The target is the probable glycine cleavage system H protein from Natronomonas pharaonis.

Target sequence: MSFDVPADRRYLESHEWAQPDDDVVRVGITDFAQDELGDIVFVELPSVGDRIEHEAEFGVIESIKAVSDLYAPVSGEVVAVNDDLEDAPELVNDDPFGDGWLLEVEADGDDYESLLTADEYEAQIA

Starting antibody Fv, with heavy (H:) and light (L:) chains each numbered sequentially: VH: QVQLVQSGAEVKKPGASVKVSCKASGYIHTHAYVNWVRQAPGQGLEWMGEINTMTGTTYYDEKFQGRVTMTRDTSISTAYMELSRLRSDDTAVYYCARFDINIASNEIYWGQGTTVTVSS VL: DIQMTQSPSFLSASVGDRVTITCRASQSIWISLAWYQQKPEKAPKRLIYKANWLDSGVPSRFSGSGSGTEFTLTISSLQPEDFATYYCQQLSNGSSTFGQGTKLEIK

Folding the sequences together gives this model.
């Protein structure tokens, strides 16, 4: 079974994606990652105004069988978090590239260019 | 069945350097943090620093800044810790610990430890 | 720099007892805390990560609690194989500190 891997964004090896839109970068986890985790029950995210750093832990995601660190694909200040995940964490399973997004940052470096392309990431999970 | 195998015991004189290796084998995720932790005889655990195996980025505890260098060779899945200007209170067992960077994995793997004895 | 203060340093207890070990951080570390068991001449074994999550294969008599600055490890019914030294470890991005350790002896 193949997983969806959109070409409009880039990826960390640890299965987070980064999607640029104007001056912000949206962050989430991949279809592969949500499948490996199983049913998501909780997501712990930083607050708006907090800073996250490329390849550093920024939050925690919990499923019925595991809890894992979330790693930042880019450095920057958090400008939005997905408040829907408090009541509906299963959005991460149902729509990992859309409504299951985690947070948005104002990226302040060129880390995005170092991330895996969709083709490179797809090769990793093959 | 990831295994971490460290290099063998070392006996050094004060002022020398030691370089300990930590080789990962089995099914391994290439992107990881490798931590170095030491333990002097009869003492507790002391964190020395870590290296990101993909990027080579390092962080060192303040106590070791300027004396420790951590490196890796991704082609042979091996991390290294070098401690210079050794003194007798550097006598300890040195451990590596590997944390794979993978959203679905919480596994930690420890090396067997490397005894370094510094005596004049 | 974050200091981790672990107490007690030494604990003697009987098989079947409930024991509690405490770690205090000098500043908030959220839930970024792990508990380790170490037996003589062995590498440490992680028991708990993220304050209260049991590692795979760790008996359910072990539990962790706390967040922020105060954390506890509890063994609900002490077994003979639990004789060991226990450490907490604070983990943050690019930094880590161990507590001083608690040596647990079985009476």
């Amino acid at each position: 079974m193949s997983f969806d891997v959109p070409a409009d964004r880039r990826y960390l090896e640890s299965h987070e994606w980064a999607q640029p839109d104007d001056d912000v970068v949206r962050v989430g986890i991949t279809d592969f990652a949500q499948d490996e985790l199983g049913d998501i029950v909780f997501v712990e995210l930083p607050s708006v105004g907090d800073r996250i750093e490329h390849e550093a832990e920024f939050g925690v995601i919990e499923s019925i069988k595991a809890v894992s660190d979330l790693y930042a694909p880019v450095s920057g200040e958090v400008v939005a978090v997905n408040d829907d995940l408090e009541d509906a964490p299963e959005l991460v399973n149902d729509d990992p590239f859309g409504d299951g997004w985690l947070l948005e940052v104002e990226a302040d470096g060129d880390d995005y260019e170092s991330l895996l392309t969709a083709d490179e990431y797809e090769a990793q999970i093959a | 069945q990831v295994q971490l195998v460290q290099s063998g015991a070392e006996v050094k004189k004060p002022g020398a350097s030691v370089k300990v290796s930590c080789k990962a084998s089995g099914y391994i995720h290439t992107h990881a943090y490798v931590n170095w932790v030491r333990q002097a005889p009869g003492q507790g655990l002391e964190w020395m620093g870590e290296i990101n195996t993909m990027t080579g980025t390092t962080y060192y505890d303040e106590k070791f800044q300027g004396r420790v260098t951590m490196t890796r060779d991704t082609s042979i899945s091996t991390a290294y810790m070098e401690l210079s200007r050794l003194r007798s209170d550097d006598t300890a067992v040195y451990y590596c610990a590997r944390f794979d960077i993978n959203i679905a994995s919480n596994e930690i793997y420890w090396g067997q430890g490397t005894t370094v004895t510094v005596s004049s | 720099d974050i200091q981790m203060t672990q107490s007690p340093s030494f604990l003697s207890a009987s098989v079947g007892d409930r024991v509690t070990i405490t770690c205090r951080a000098s500043q908030s570390i959220w839930i970024s805390l792990a508990w380790y068991q170490q037996k003589p001449e062995k590498a440490p074994k992680r028991l708990i990560y993220k304050a209260n999550w049991l590692d795979s294969g760790v008996p359910s008599r072990f539990s962790g609690s706390g967040s922020g600055t105060e954390f506890t490890l509890t063994i609900s019914s002490l077994q003979p194989e639990d004789f060991a030294t226990y450490y907490c470890q604070q983990l943050s991005n690019g930094s880590s500190t161990f507590g001083q350790g608690t040596k647990l002896e079985i009476k």

All structures and effects on binding described here are computational predictions, not measurements.

What happens when H:His31 to Arg is combined with H:Asn106 to Val? The modelled interaction gets weaker. In the starting design, H:His31 hydrogen-bonds to target Glu13 and lies against Glu55, while H:Asn106 bonds to the backbone of target Val67. Valine's side chain cannot make that bond, but the variant has no reliable pose, so neither mutation can be singled out.

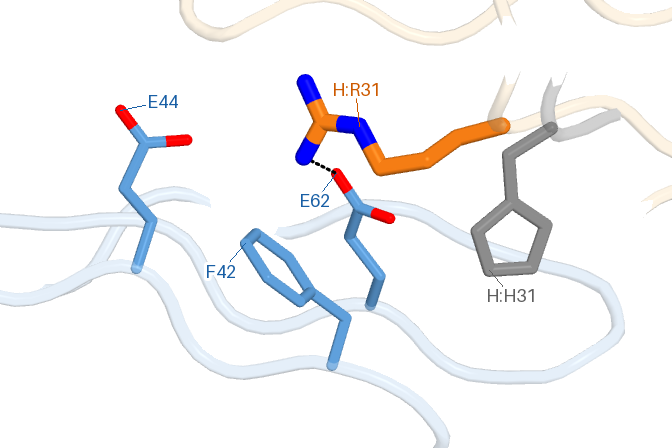
H:His31 to Arg, with the old binder overlaid on the new pose: old side chain gray, new orange, and target Phe42, Glu44 and Glu62 blue. Each close-up shows one of several predicted models, with close polar atoms joined by dashes; the discussion ignores those that don't recur across predictions.

How does H:His29 to Phe compare with the starting design? It is expected to hurt. The histidine only grazes target Glu13, and the variant cannot be placed with confidence, leaving the loss unexplained.

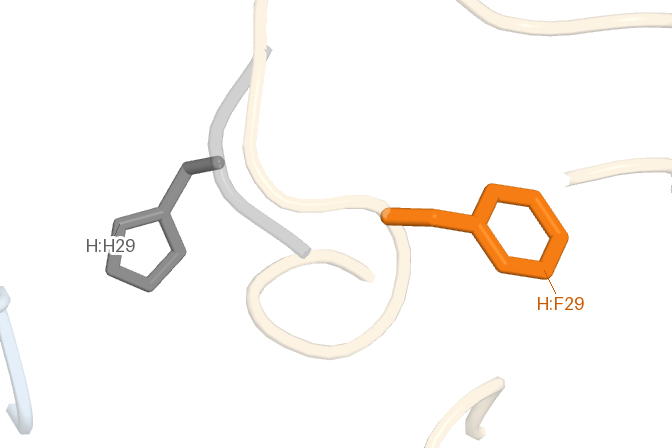
H:His29 to Phe, with the old binder overlaid on the new pose and no target residue near enough to draw.

What about H:Ala104 to Asn with L:Trp30 to Leu? Predicted binding weakens, so the starting design stays. H:Ala104 makes only marginal contact with target Glu36, Leu37 and Ser68, and L:Trp30 rests on target Glu44 and Val60. Leucine may cover that surface less well, but the new pose is too uncertain to tell.

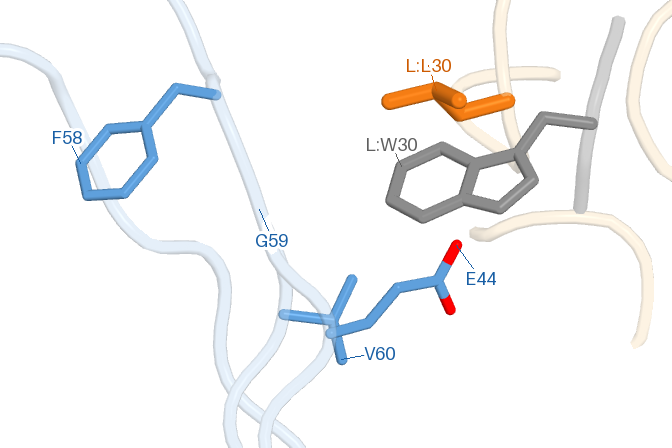
L:Trp30 to Leu beside target Glu44, Phe58, Gly59 and Val60.

What comes of H:Ala104 to Leu, L:Trp30 to Lys and L:Asn52 to Arg together? The modelled interaction gets much stronger, and this becomes the best design so far. H:Leu104 reaches farther than alanine, nestling against target His15 and the helical Phe32, Glu36 and Leu37. L:Lys30 replaces aromatic packing with a salt bridge to target Glu44, and L:Arg52 forms one with target Glu62, where asparagine had no lasting contact.

Nearby, H:Asn102 gives up its hydrogen bond to target His15, the backbones of H:Asn102 and H:Ile103 bond to target Ser14, and H:Ile101 meets target Glu55. Better filling and complementary charge probably both contribute, though this variant cannot separate them.

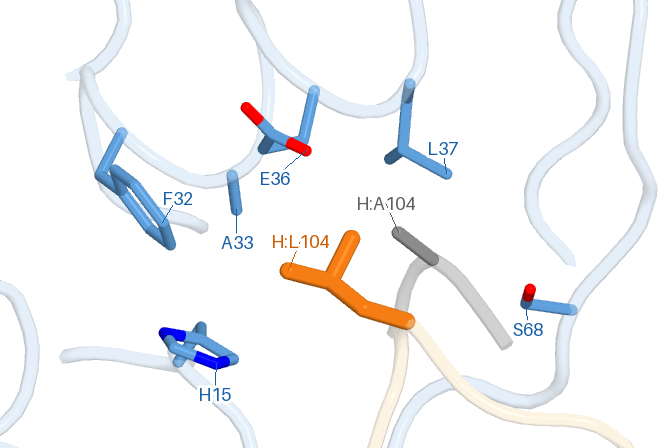
H:Ala104 to Leu among target His15, Phe32, Glu36 and Leu37.

On that background, what does H:Leu104 to Thr do? It is expected to hurt badly, so leucine stays. Threonine touches target His15, Ala33 and Glu36 but no longer Phe32 or Leu37, and the neighbouring backbone bonds to target Ser14 disappear. A larger nonpolar side chain seems both to fill this site and to seat the surrounding CDR-H3 loop.

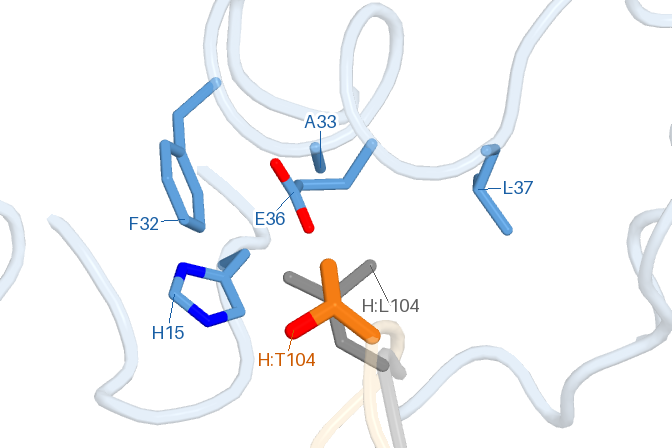
H:Leu104 to Thr among target His15, Phe32, Ala33, Glu36 and Leu37.

How do H:His29 to Asn, H:His31 to Asn and H:Asn52 to His fare as a set? The modelled interaction is weaker than in the best design so far. H:Asn29 remains marginal, H:Asn31 keeps target Glu55 but loses Glu13, and H:His52 preserves the hydrogen bond to target Glu55. H:Tyr33 also loses its bond to that glutamate's backbone. The thinner polar network may account for the decline.

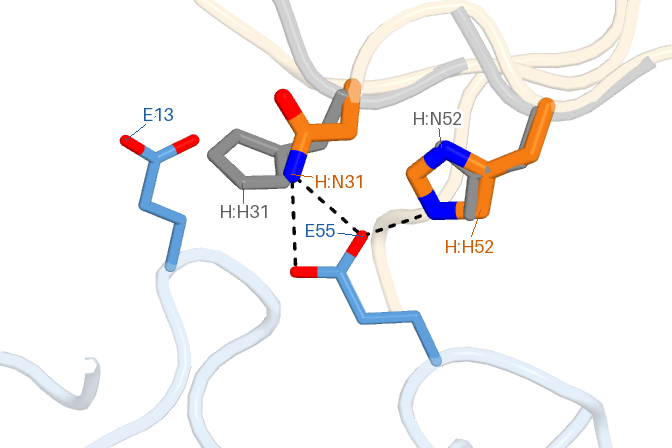
H:His31 to Asn and H:Asn52 to His near target Glu13 and Glu55.

What is the effect of H:Ile101 to Gly, in CDR-H3? Predicted binding becomes far weaker. Isoleucine lies against target Glu55 and Tyr71, whereas glycine scarcely reaches Ser14 and Tyr71. H:Tyr33 and H:Met54 pick up some packing, but the hydrogen bonds from H:Asn52 to target Glu55 and from H:Asn102 to target Ser14 are lost. Glycine probably leaves a gap and loosens the loop.

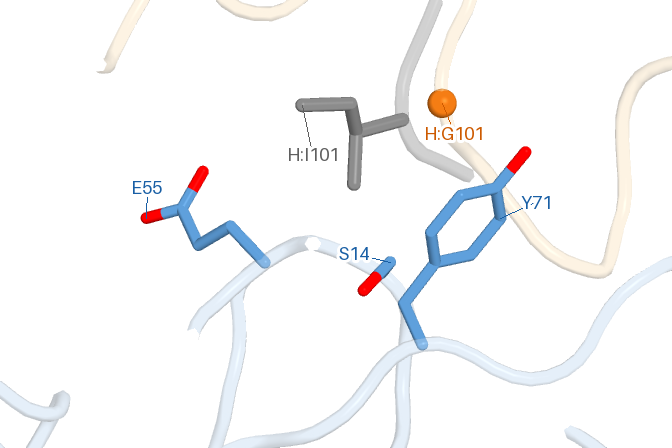
H:Ile101 to Gly with target Ser14, Glu55 and Tyr71.

What if H:His31 to Arg is paired with H:Phe99 to Lys? The modelled interaction is about unchanged, and the pair is not adopted. Where phenylalanine only brushed target Tyr71, H:Lys99 hydrogen-bonds to it and forms a salt bridge with target Asp69. H:Arg31 pairs with target Glu55 but gives up histidine's hold on Glu13. A gain at one site may cancel a loss at the other.

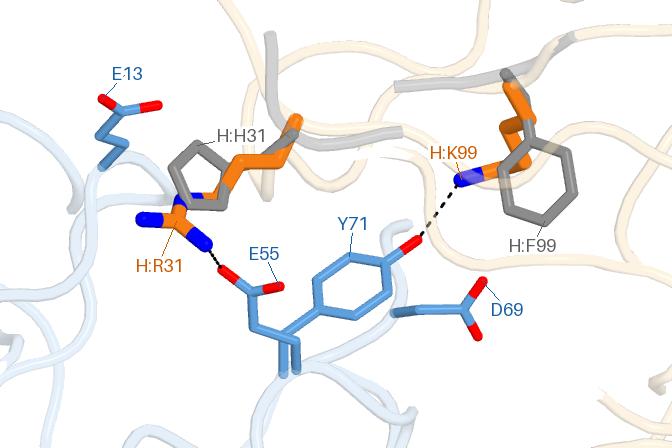
H:His31 to Arg and H:Phe99 to Lys with target Glu13, Glu55, Asp69 and Tyr71.

Where do H:His31 to Tyr, H:Asn106 to Gln and L:Asn93 to Tyr lead? Together they are expected to hurt. H:Tyr31 bonds to target Glu13 through its backbone and touches Glu55 without histidine's hydrogen bond. H:Gln106 keeps the bond to target Ser68 but loses the one to the Val67 backbone. L:Tyr93 extends its contact from target Glu57 to Glu53 and Ala56, apparently too little to offset the lost bonds.

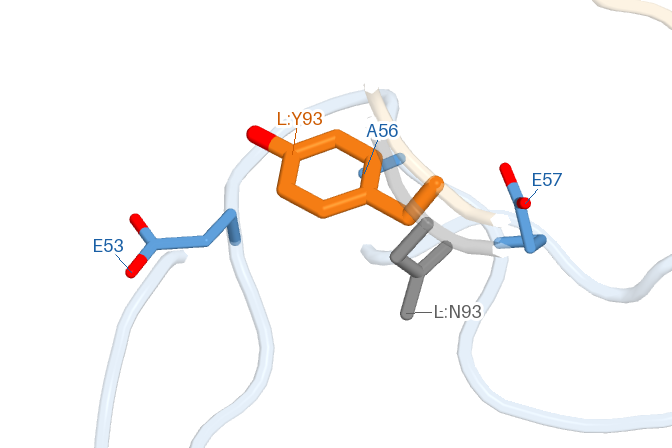
L:Asn93 to Tyr beside target Glu53, Ala56 and Glu57.

How does the design respond to H:Asn102 to Ser? Its modelled interaction gets weaker, so asparagine is retained. Both residues bond to target Ser14 through the backbone, so the local contacts do not explain the result. Farther away, L:Trp53 loses target Lys65 and Ala66, and L:Asn93 loses its bond to the target Glu57 backbone, perhaps reflecting a small shift in pose.

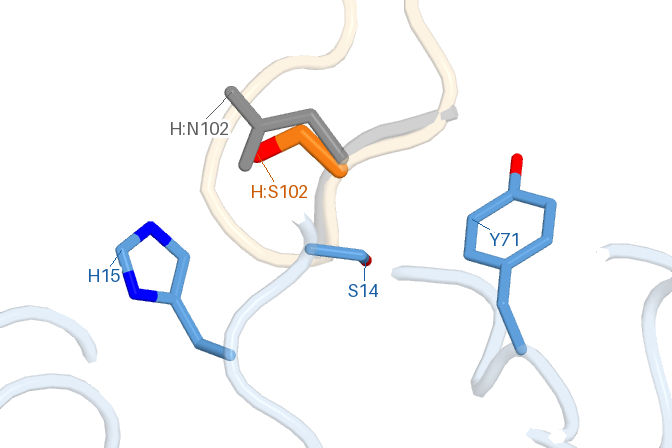
H:Asn102 to Ser near target Ser14, His15 and Tyr71.

What does H:Phe99 to Lys do alone? It is expected to help, and it joins the best design so far. Lysine again exchanges a glancing contact for a salt bridge to target Asp69 and a hydrogen bond to Tyr71, both natural partners for its charged tip. The comparison suggests that H:Arg31 cancelled this benefit in the earlier pair.

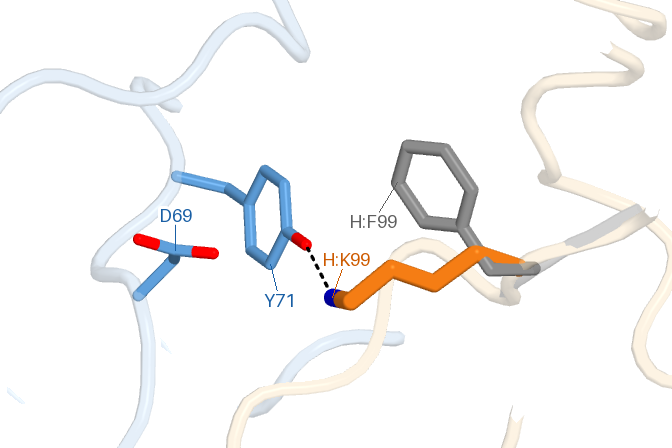
H:Phe99 to Lys with target Asp69 and Tyr71.

What follows from adding H:His29 to Ser and H:Met54 to His? The modelled interaction gets slightly stronger, and both are carried forward. H:His29 by now leans on target Glu13, a contact serine gives up. In CDR-H2, H:His54 lies against target Glu55 and hydrogen-bonds to it, where methionine hardly reached, while H:His31 and H:Ile101 lose their packing there. The new bond plausibly helps, but removing H:His29 may also matter.

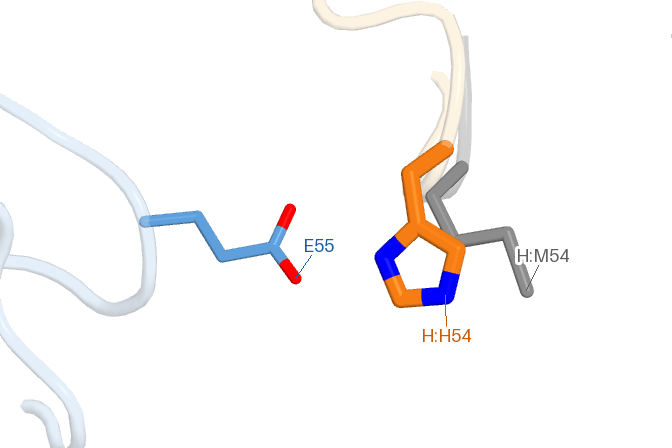
H:Met54 to His beside target Glu55.

How about H:His31 to Arg with L:Asn93 to Pro? Predicted binding stays about level, and neither is kept. H:Arg31 retains the packing against target Glu13 and adds salt bridges to Glu13 and Glu55, while L:Pro93 is as peripheral as the asparagine now is. H:Asn102 loses its backbone bond to target Ser14. That loss, or the cost of stripping water from the charges, may offset the new pairs.

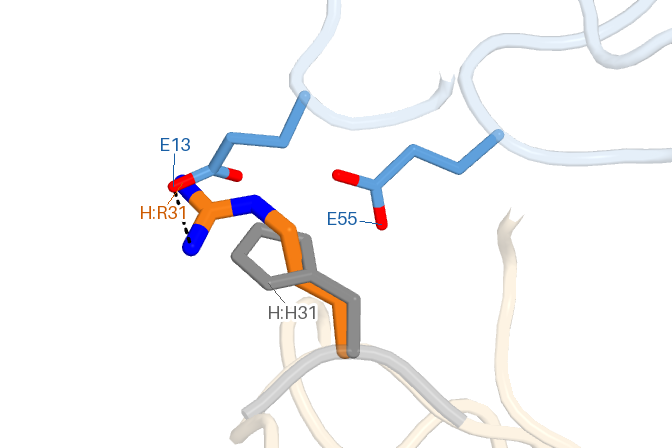
H:His31 to Arg with target Glu13 and Glu55.

What happens with H:His54 to Ser? The modelled interaction hardly changes, and histidine stays. Serine loses the hydrogen bond and most contact with target Glu55, but H:His31 and H:Ile101 return to that residue, and H:Ser29 bonds to target Glu13. The neighbours appear able to compensate.

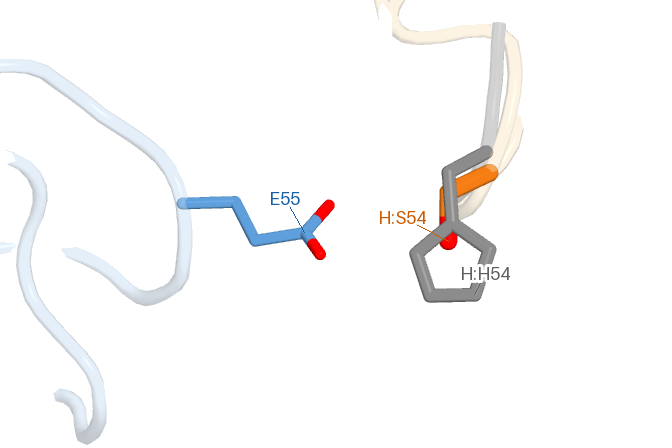
H:His54 to Ser beside target Glu55.

What do H:Thr55 to Ser and L:Asn93 to Val bring? They are expected to make little difference and are not adopted. H:Ser55, like threonine, only skims the target, while L:Val93 settles more closely on target Glu57. Elsewhere, the H:Asp100 backbone gains a bond to target Tyr71 as H:Lys99 loses its own, and H:Asn106 loses its bonds to target Val67 and Ser68. Added packing around target Glu55 may help balance the exchange.

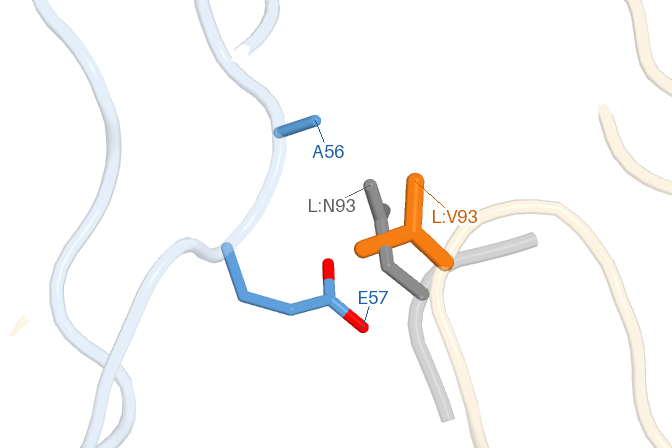
L:Asn93 to Val near target Ala56 and Glu57.

The best design overall carries H:His29 to Ser, H:Met54 to His, H:Phe99 to Lys, H:Ala104 to Leu, L:Trp30 to Lys and L:Asn52 to Arg. Its interface is modelled with confidence, and its predicted interaction is far stronger than that of the starting design.

Its sequence: VH: QVQLVQSGAEVKKPGASVKVSCKASGYISTHAYVNWVRQAPGQGLEWMGEINTHTGTTYYDEKFQGRVTMTRDTSISTAYMELSRLRSDDTAVYYCARKDINILSNEIYWGQGTTVTVSS VL: DIQMTQSPSFLSASVGDRVTITCRASQSIKISLAWYQQKPEKAPKRLIYKARWLDSGVPSRFSGSGSGTEFTLTISSLQPEDFATYYCQQLSNGSSTFGQGTKLEIK

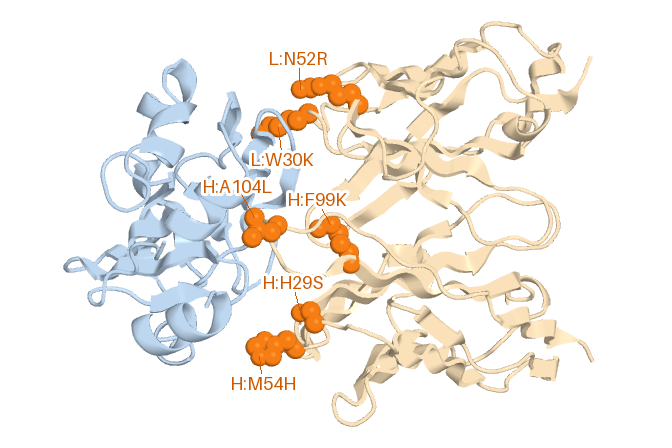
The whole final complex, with the target pale blue, the binder pale orange and side chains that differ from the start as orange spheres.

Against this target, the predictions favor a CDR-H3 with substantial nonpolar side chains: H:Ile101 on target Tyr71, H:Ile103 among target His15, Ile29, Ala33 and Leu70, and H:Leu104 reaching target Phe32 and Leu37. Hydrogen bonds tie this loop to target Ser14, Val67 and Ser68, while the aromatic L:Tyr49 and L:Trp53 cover target Val67.

Around that core, they favor positive charges facing the target's acids. The clearest case is H:Lys99, which joins L:Lys50 at target Asp69. L:Arg52 at target Glu62 and L:Lys30 at target Glu44 are supported only as part of a group, and the latter ends as a packing contact. Target Glu55 takes hydrogen bonds from H:Tyr33, H:Asn52 and H:His54, though serine does about as well in place of that histidine.

The predictions argue most strongly against shrinking H:Ile101 or H:Leu104, and also against H:Ser102 and H:Phe29. Nor do they reward every added charge: no variant with H:Arg31 improves the modelled interaction, even when it forms salt bridges.